# Variants of a minibinder against a helix-turn-helix regulator

The surface covered by this binder combines strands, loops and helices, with aromatic and aliphatic side chains lying among polar ones. It belongs to the target, a helix-turn-helix transcriptional regulator from Enterobacteriaceae. The 66-residue minibinder lay across it, making contact through its second helix.

Target sequence: MTDTFNVRMLNCMESQYIIWPIGNFLLEKGITLLLKDNYYNIHSGGMIFVDFSHYYLSLFSDDAWLNHLKKVPMKIILLSDQTMEPLAGYWKHKETCIVDVLTVRTYKPLALRKSGRMVSMNQSQKITRATGLEVKILHLLLSGYSTQEVAEIVRISNKSVFNLKYSLERKMGKKLKELIIL

Starting binder sequence: MTIEELERIKRRAEALEARIGRRIAELKRERSPGAPREIRRLWFEYLKAQQTALEAKVRIRRKRRQ

Predicted structure:
């Protein structure tokens, strides 16, 4: 029996979707179920569902991933965990090709039969976004620059770098040290 | 895996991205009857190559921090 939404083997820009980065099988099953329930219409040009998990933080800290995805004539939806929601909001606000952010809320990590509630950023009024400056210092810190080097590059004080880092950590609900290991 | 090995992986993936991009541009200019299907297949391969390149870049960045 052929799965009608199995796009792992098919790259089609019409009525089709791709999940990127490729390889998250559980997410692929979750999207198949979401589309089966008709929660989301696939745009005529196709959709890229981005696995916007905090485990990929280093991938999403600058615009390289997005500049490459934008070359594909498909609309983008970010599938965010709660930790990444402020960063997802930043990118959505910056780029119109990102048509929504869906935050996955899971009750139990091991309960595959119990789908997490998806919260659409388009329908929410209480999204705390990361600022451009917060994202810039995040990227530099992830690239291995010291706080002093970051301060010099961005032309702000060391204290301001610490305050921006702290502000971003509050928004994400985790310290960057916890996230960098990933 | 060494930074040198990761650089080689990154470079090969970036070269593949570029070749795929050029092939897509050629197909768009040719306007042959089979082009839309082949362009769709090539976009999937483009995304696979891009992922390889970006993941290598992240791993290089991580290793350089150590």
């Amino acid at each position: 029996m052929t799965d009608t939404f199995n796009v792992r083997m098919l790259n089609c820009m019409e009525s089709q979707y791709i999940i990127w980065p490729i390889g998250n099988f559980l997410l692929e099953k979750g999207i198949t179920l979401l589309l089966k329930d008709n929660y989301y219409n696939i745009h005529s040009g196709g959709m890229i569902f981005v696995d916007f998990s905090h485990y990929y933080l280093s991938l999403f800290s600058d615009d390289a991933w997005l500049n490459h995805l934008k070359k594909v004539p498909m609309k983008i939806i970010l599938l965010s965990d709660q930790t990444m929601e402020p960063l997802a909001g930043y990118w959505k606000h910056k780029e119109t090709c990102i048509v929504d952010v869906l935050t996955v809320r899971t009750y139990k990590p091991l309960a595959l039969r119990k789908s997490g509630r998806m919260v659409s950023m388009n329908q929410s009024q209480k999204i705390t976004r990361a600022t451009g400056l917060e994202v810039k210092i995040l990227h530099l810190l992830l690239s291995g620059y010291s706080t002093q080097e970051v301060a010099e590059i961005v032309r702000i004080s060391n204290k301001s770098v610490f305050n921006l880092k702290y502000s971003l950590e509050r928004k994400m609900g985790k310290k960057l040290k916890e996230l960098i290991i990933l | 895996m060494t930074i040198e090995e990761l650089e080689r992986i990154k470079r090969r993936a970036e070269a593949l991205e570029a070749r795929i991009g050029r092939r897509i541009a050629e197909l768009k200019r040719e306007r042959s009857p089979g082009a839309p299907r082949e362009i769709r297949r090539l976009w999937f391969e483009y995304l696979k190559a891009q992922q390889t390149a970006l993941e290598a870049k992240v791993r290089i960045r991580r290793k350089r921090r150590q």

All structures and binding outcomes here were predicted by computer, and none was measured. Each variant was made from the best design so far, called the template.

## 1. L47I+K48I

In the binder's second helix, Leu47 touched target Ile18, Trp20 and Val72, with a backbone hydrogen bond to Trp20, while Lys48 touched target Ile22. Changing both to isoleucine was predicted to be deleterious. No reliable pose emerged. Beta-branched residues may suit this helix poorly, but neither change was tested alone.

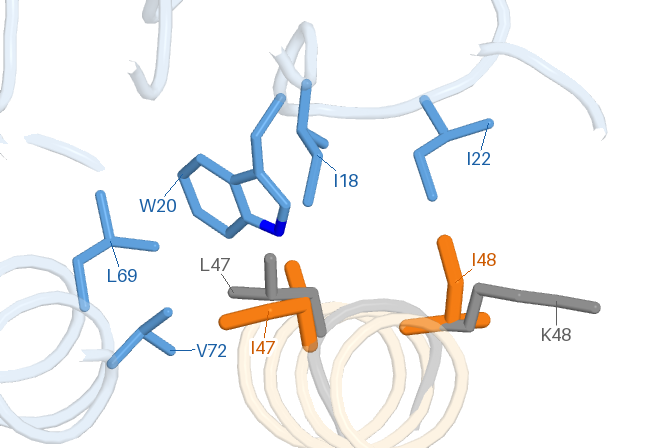
L47I+K48I overlaid on the template's pose, with old side chains gray, new ones orange, and target residues, including Ile18, Trp20 and Ile22, blue. Each close-up shows one of several predicted models, with close polar atoms joined by dashes; some don't hold up in repeat predictions, and the text doesn't count them.

## 2. R40L+Q50E

Binder Arg40 rested against target Met13, and binder Gln50 against target His68. The variant scored below the template. Its placement was uncertain, so contacts could not show which change mattered.

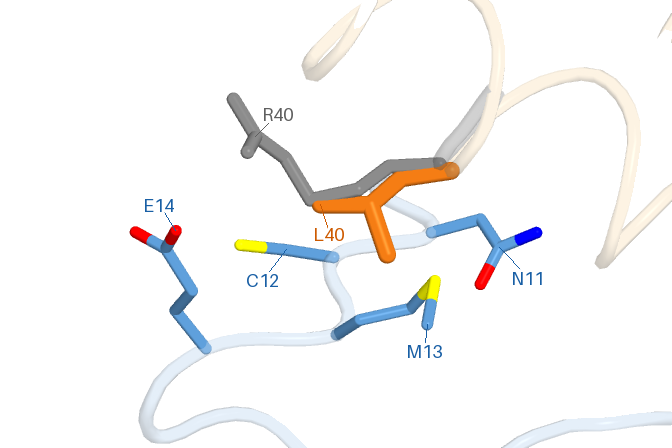
R40L overlaid on the template's pose near target Cys12, Met13 and Glu14.

## 3. Q51M

Binder Gln51 contacted target Trp20, Pro21 and Ile22 and hydrogen-bonded to the Ile22 backbone. With methionine, predicted binding was weaker. The model found no dependable arrangement, plausibly because methionine lacks the amide that made this bond.

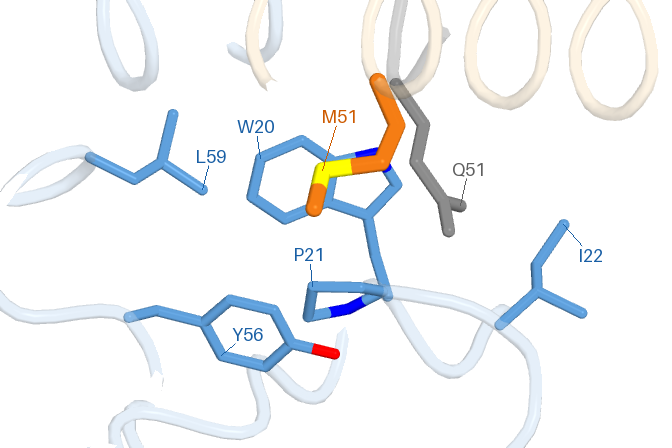
Q51M beside target Trp20, Pro21 and Ile22.

## 4. L47P

Proline replaced binder Leu47, which sat among target Ile18, Trp20 and Val72. The variant ranked lower and could not be placed with confidence. Proline probably disturbed the helix as well as removing hydrophobic bulk.

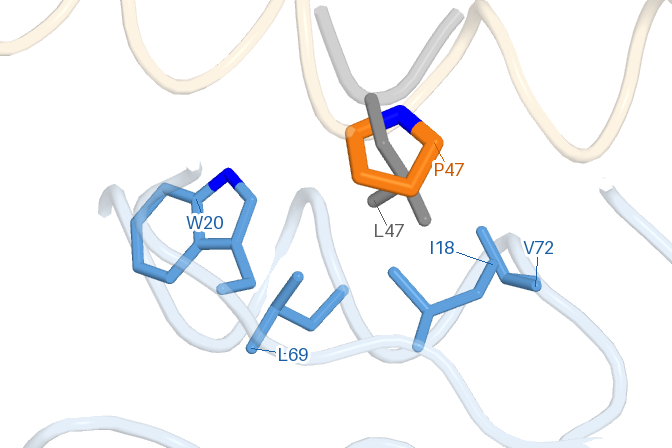
L47P overlaid on the template's pose near target Ile18, Trp20 and Val72.

## 5. Y46I+R62V

Binder Tyr46 leaned on target Val72, while binder Arg62 only grazed target Ser58, Ile180 and Leu182. Predicted affinity was lower for the pair. With no trustworthy pose, the loss of the ring could not be separated from the loss of the charge.

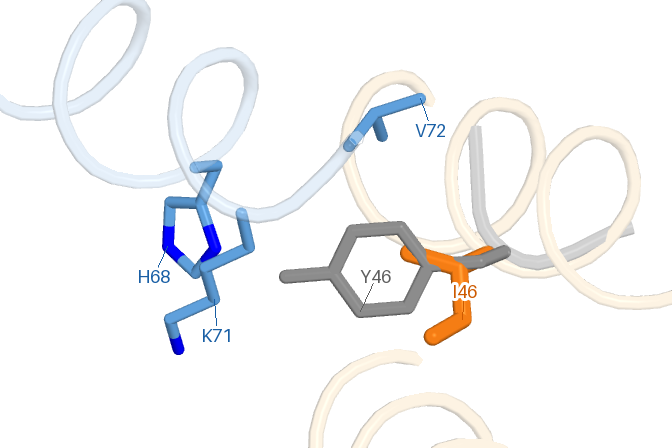
Y46I overlaid on the template's pose near target His68, Lys71 and Val72.

## 6. W43R

Binder Trp43 covered target Lys71, Val72 and Pro73. Arginine here was predicted to be deleterious, and the binding mode was unresolved. A positive charge may fit badly beside a lysine and two nonpolar residues.

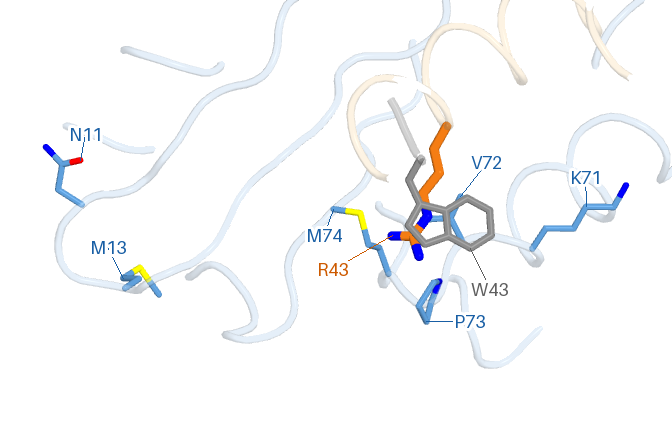
W43R beside target Lys71, Val72 and Pro73.

## 7. L47A

This change cut binder Leu47, the partner of target Ile18, Trp20 and Val72, back to a methyl side chain. It scored below the template and gave no convincing complex. Because alanine favors helices, lost hydrophobic packing seemed the likelier cause.

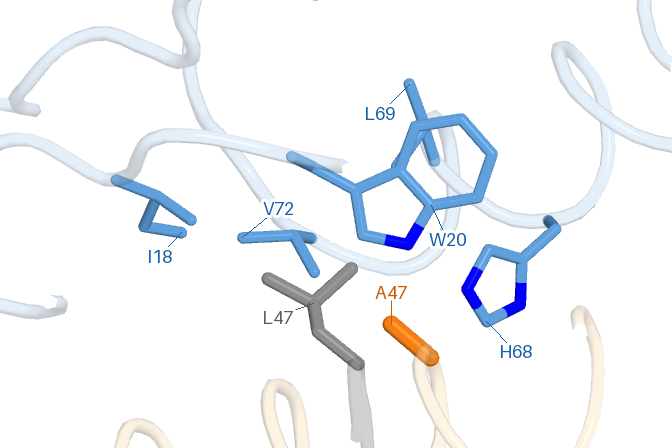
L47A facing target Ile18, Trp20, Leu69 and Val72.

## 8. K48W

Binder Lys48 lay along target Ile22. Tryptophan in its place weakened predicted binding. The new contacts were uncertain, though a large, rigid ring may not fit where a flexible chain did.

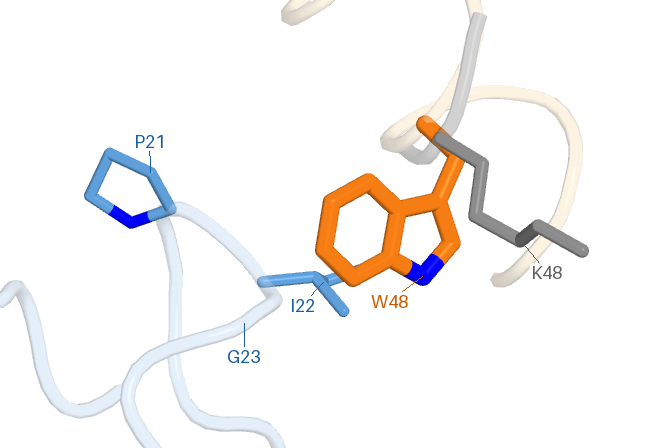
K48W overlaid on the template's pose near target Pro21, Ile22 and Gly23.

## 9. R40E

This change reversed the charge of binder Arg40, which touched target Met13. It was predicted to be neutral, and the template was kept. Glu40 touched target Cys12 instead, suggesting that the position did not need a positive charge.

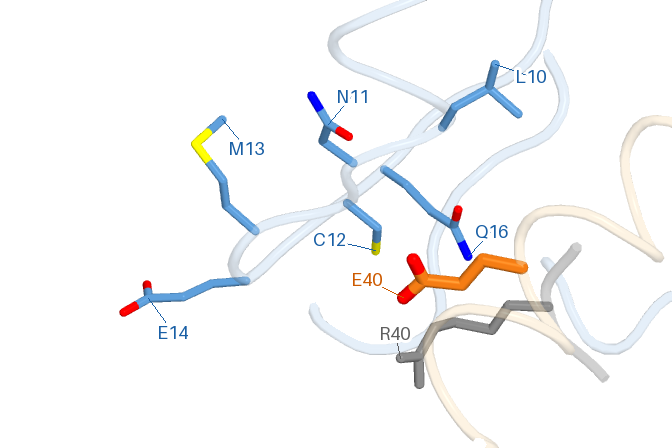
R40E beside target Cys12, Met13 and Glu14.

## 10. L47E

Glutamate took the place of binder Leu47 against target Ile18, Trp20 and Val72. Predicted affinity was lower, with no well-defined pose. Burying a carboxylate among these nonpolar groups would probably be costly.

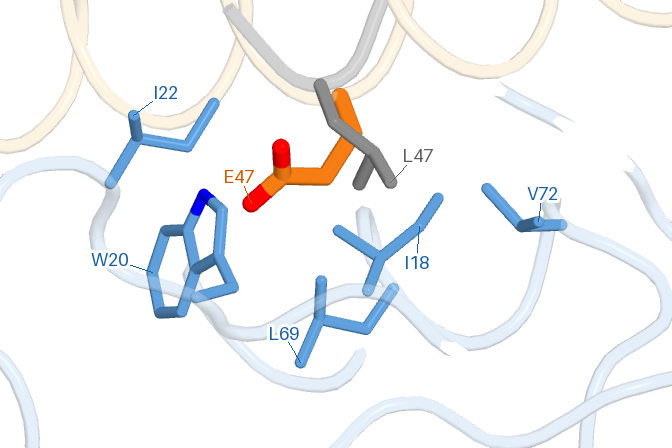
L47E overlaid on the template's pose near target Ile18, Trp20 and Val72.

## 11. R62E

Binder Arg62 made only glancing contact with target Ser58, Ile180 and Leu182. The glutamate variant ranked lower and had no reliable placement. Such light contacts did not explain the result, although repulsion from the target's terminal carboxylate at Leu182 was one possibility.

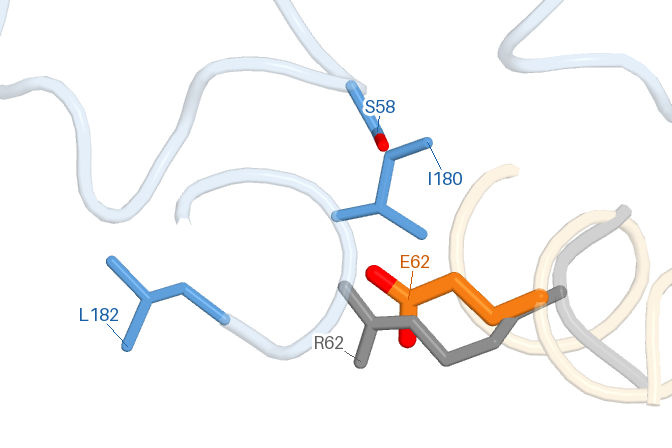
R62E overlaid on the template's pose near target Ser58, Ile180 and Leu182.

## 12. E55I+R65N

Binder Glu55 had no consistent partner. Binder Arg65 touched target Leu142, Ser143 and Gly144 and hydrogen-bonded to the Leu142 backbone. Predicted binding was far stronger, and this variant became the template.

Ile55 packed against target Leu182, while Asn65 hydrogen-bonded to the backbone of target Ser143 and touched Gly144 and Tyr145. Elsewhere, binder Arg37 gained a salt bridge with target Glu14, and binder Arg40 left target Met13. Isoleucine may have extended the hydrophobic face, and the shorter asparagine may have suited the target's loop, but their contributions were not separated.

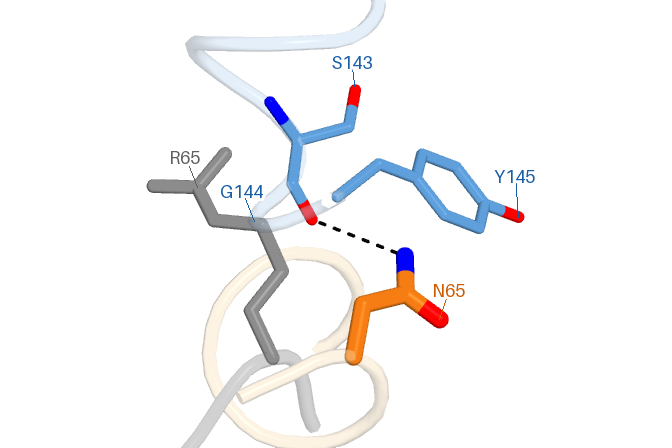
R65N near target Ser143, Gly144 and Tyr145, with the old binder overlaid on the new pose.

## 13. G21L

Gly21, in the binder's first helix, made no lasting contact with the target. Leucine was predicted to be beneficial and was carried forward.

Leu21 only brushed target Lys71. However, binder Leu47 reached target Leu69, and binder Gln50 gained packing and a hydrogen bond with target Trp20. Binder Glu17 lost a hydrogen bond to target His68, and binder Leu54 and Val58 lost contact with target His68 and Leu59, respectively. The benefit may have been indirect, since leucine stabilizes helices better than glycine.

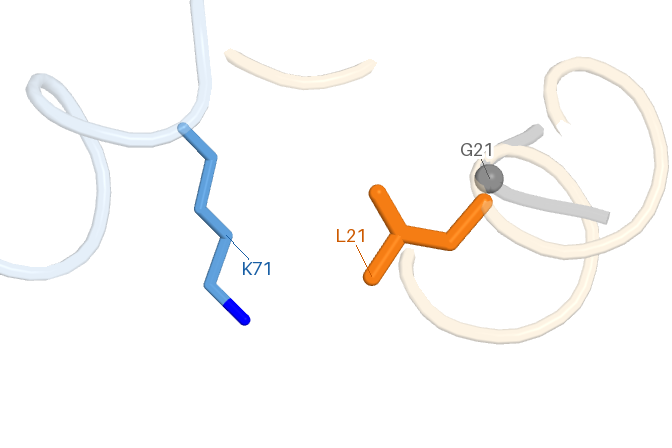
G21L beside target Lys71.

## 14. Q50V

Binder Gln50 now touched target Trp20 and His68 and hydrogen-bonded to Trp20. The valine variant scored above the template and replaced it.

Val50 kept only the His68 contact, and binder Leu54 regained its own contact with that histidine. A compact nonpolar side chain may have let the helix settle against the target, outweighing the lost hydrogen bond.

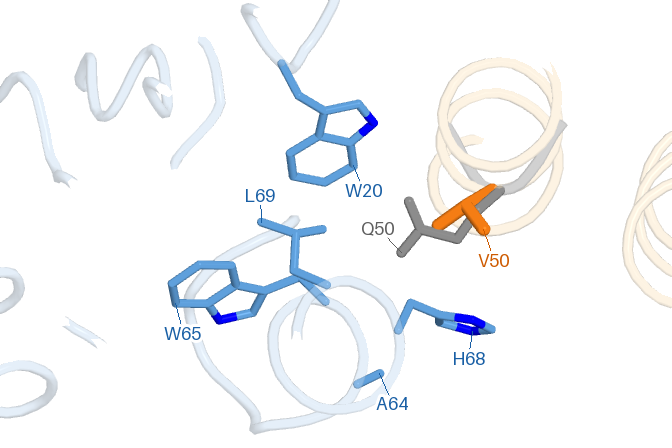
Q50V beside target Trp20, Trp65 and His68.

## 15. R59P

Binder Arg59, in the second helix, lightly touched target Leu182. Proline lowered predicted affinity. The pose shifted, leaving Pro59 just within reach of target Ser143. Binder Leu54 traded target Trp20 and His68 for Leu59, and binder Val58 lost target Ser58. Proline likely distorted the helix and displaced its packing face.

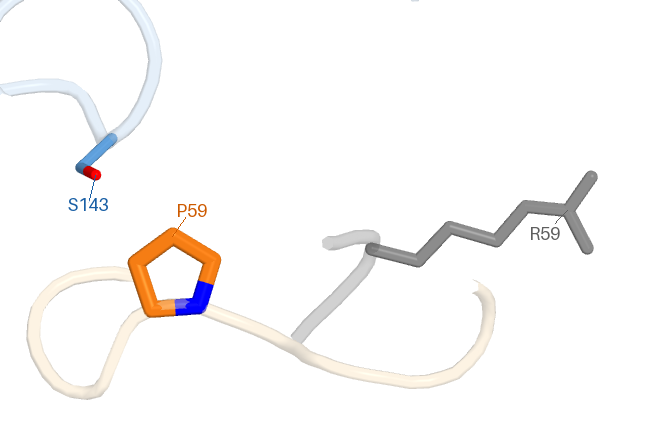
R59P near target Ser143, with the old binder overlaid on the new pose.

## 16. N65H

Binder Asn65 hydrogen-bonded to the backbone of target Ser143 and contacted Gly144 and Tyr145. Histidine ranked about level and was not adopted. It packed against all three residues without the hydrogen bond. Binder Leu54 lost target His68, and binder Arg62 lost a hydrogen bond to the backbone of target Leu142. Packing by the ring may have offset these losses.

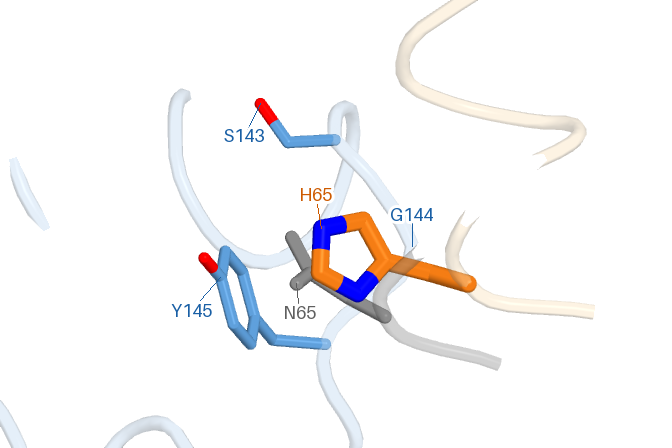
N65H beside target Ser143, Gly144 and Tyr145.

## 17. W43L

Binder Trp43 still spanned target Lys71, Val72 and Pro73. With leucine, predicted binding was essentially unchanged, so the template stayed. Leu43 retained the Val72 and Pro73 contacts. Together with W43R, this suggested that nonpolar character mattered more here than ring size.

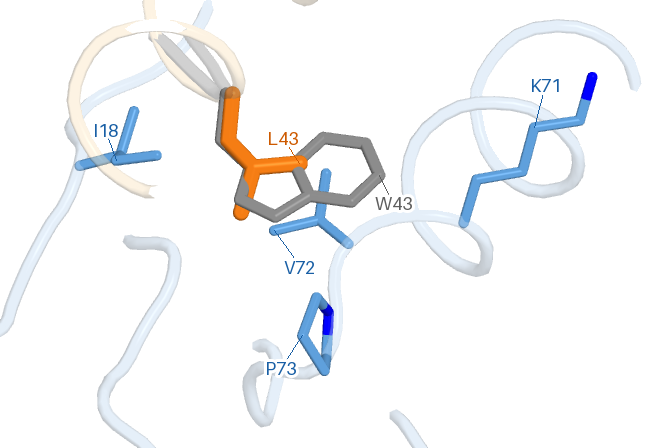
W43L beside target Lys71, Val72 and Pro73.

## The final design and what the target wants

The best design was variant 14, which carried G21L+Q50V+E55I+R65N. It ranked far higher than the start, and its interface was predicted with confidence.

Final binder sequence: MTIEELERIKRRAEALEARILRRIAELKRERSPGAPREIRRLWFEYLKAVQTALIAKVRIRRKRNQ

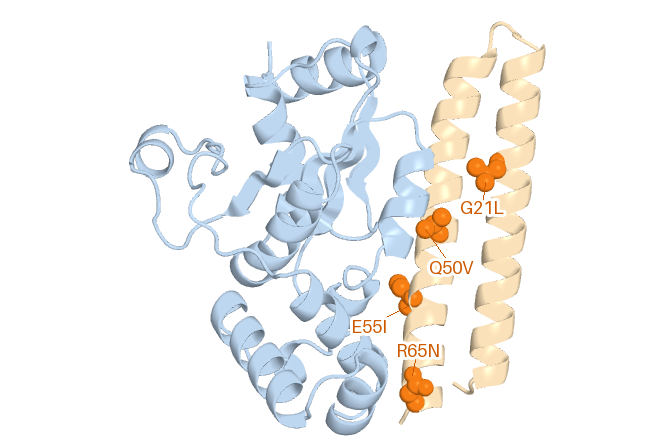
The final complex, with the target pale blue, the binder pale orange, and side chains that differ from the start as orange spheres.

The predictions favored an unbroken helix presenting a hydrophobic face. At its center, binder Leu47 met target Ile18, Trp20, Leu69 and Val72, and every variant that replaced it ranked lower. Binder position 43 suited a sizable nonpolar residue, tryptophan or leucine, and position 50 suited a compact valine against target His68. Binder Leu54 continued the face over target Trp20 and Trp65, as did Ile55 over target Leu59 and Leu182, although Ile55 was introduced only together with Asn65. In the first helix, leucine was preferred to glycine at position 21.

Polar side chains were favored where they could reach the target's backbone: binder Gln51 at target Ile22, Arg62 at target Leu142 and Leu182, and Asn65 at target Ser143. Binder position 65 also tolerated histidine, and position 40 tolerated glutamate.

The predictions argued against proline in the binding helix, a small or charged residue at binder position 47, arginine at 43, tryptophan at 48, methionine at 51 and glutamate at 62.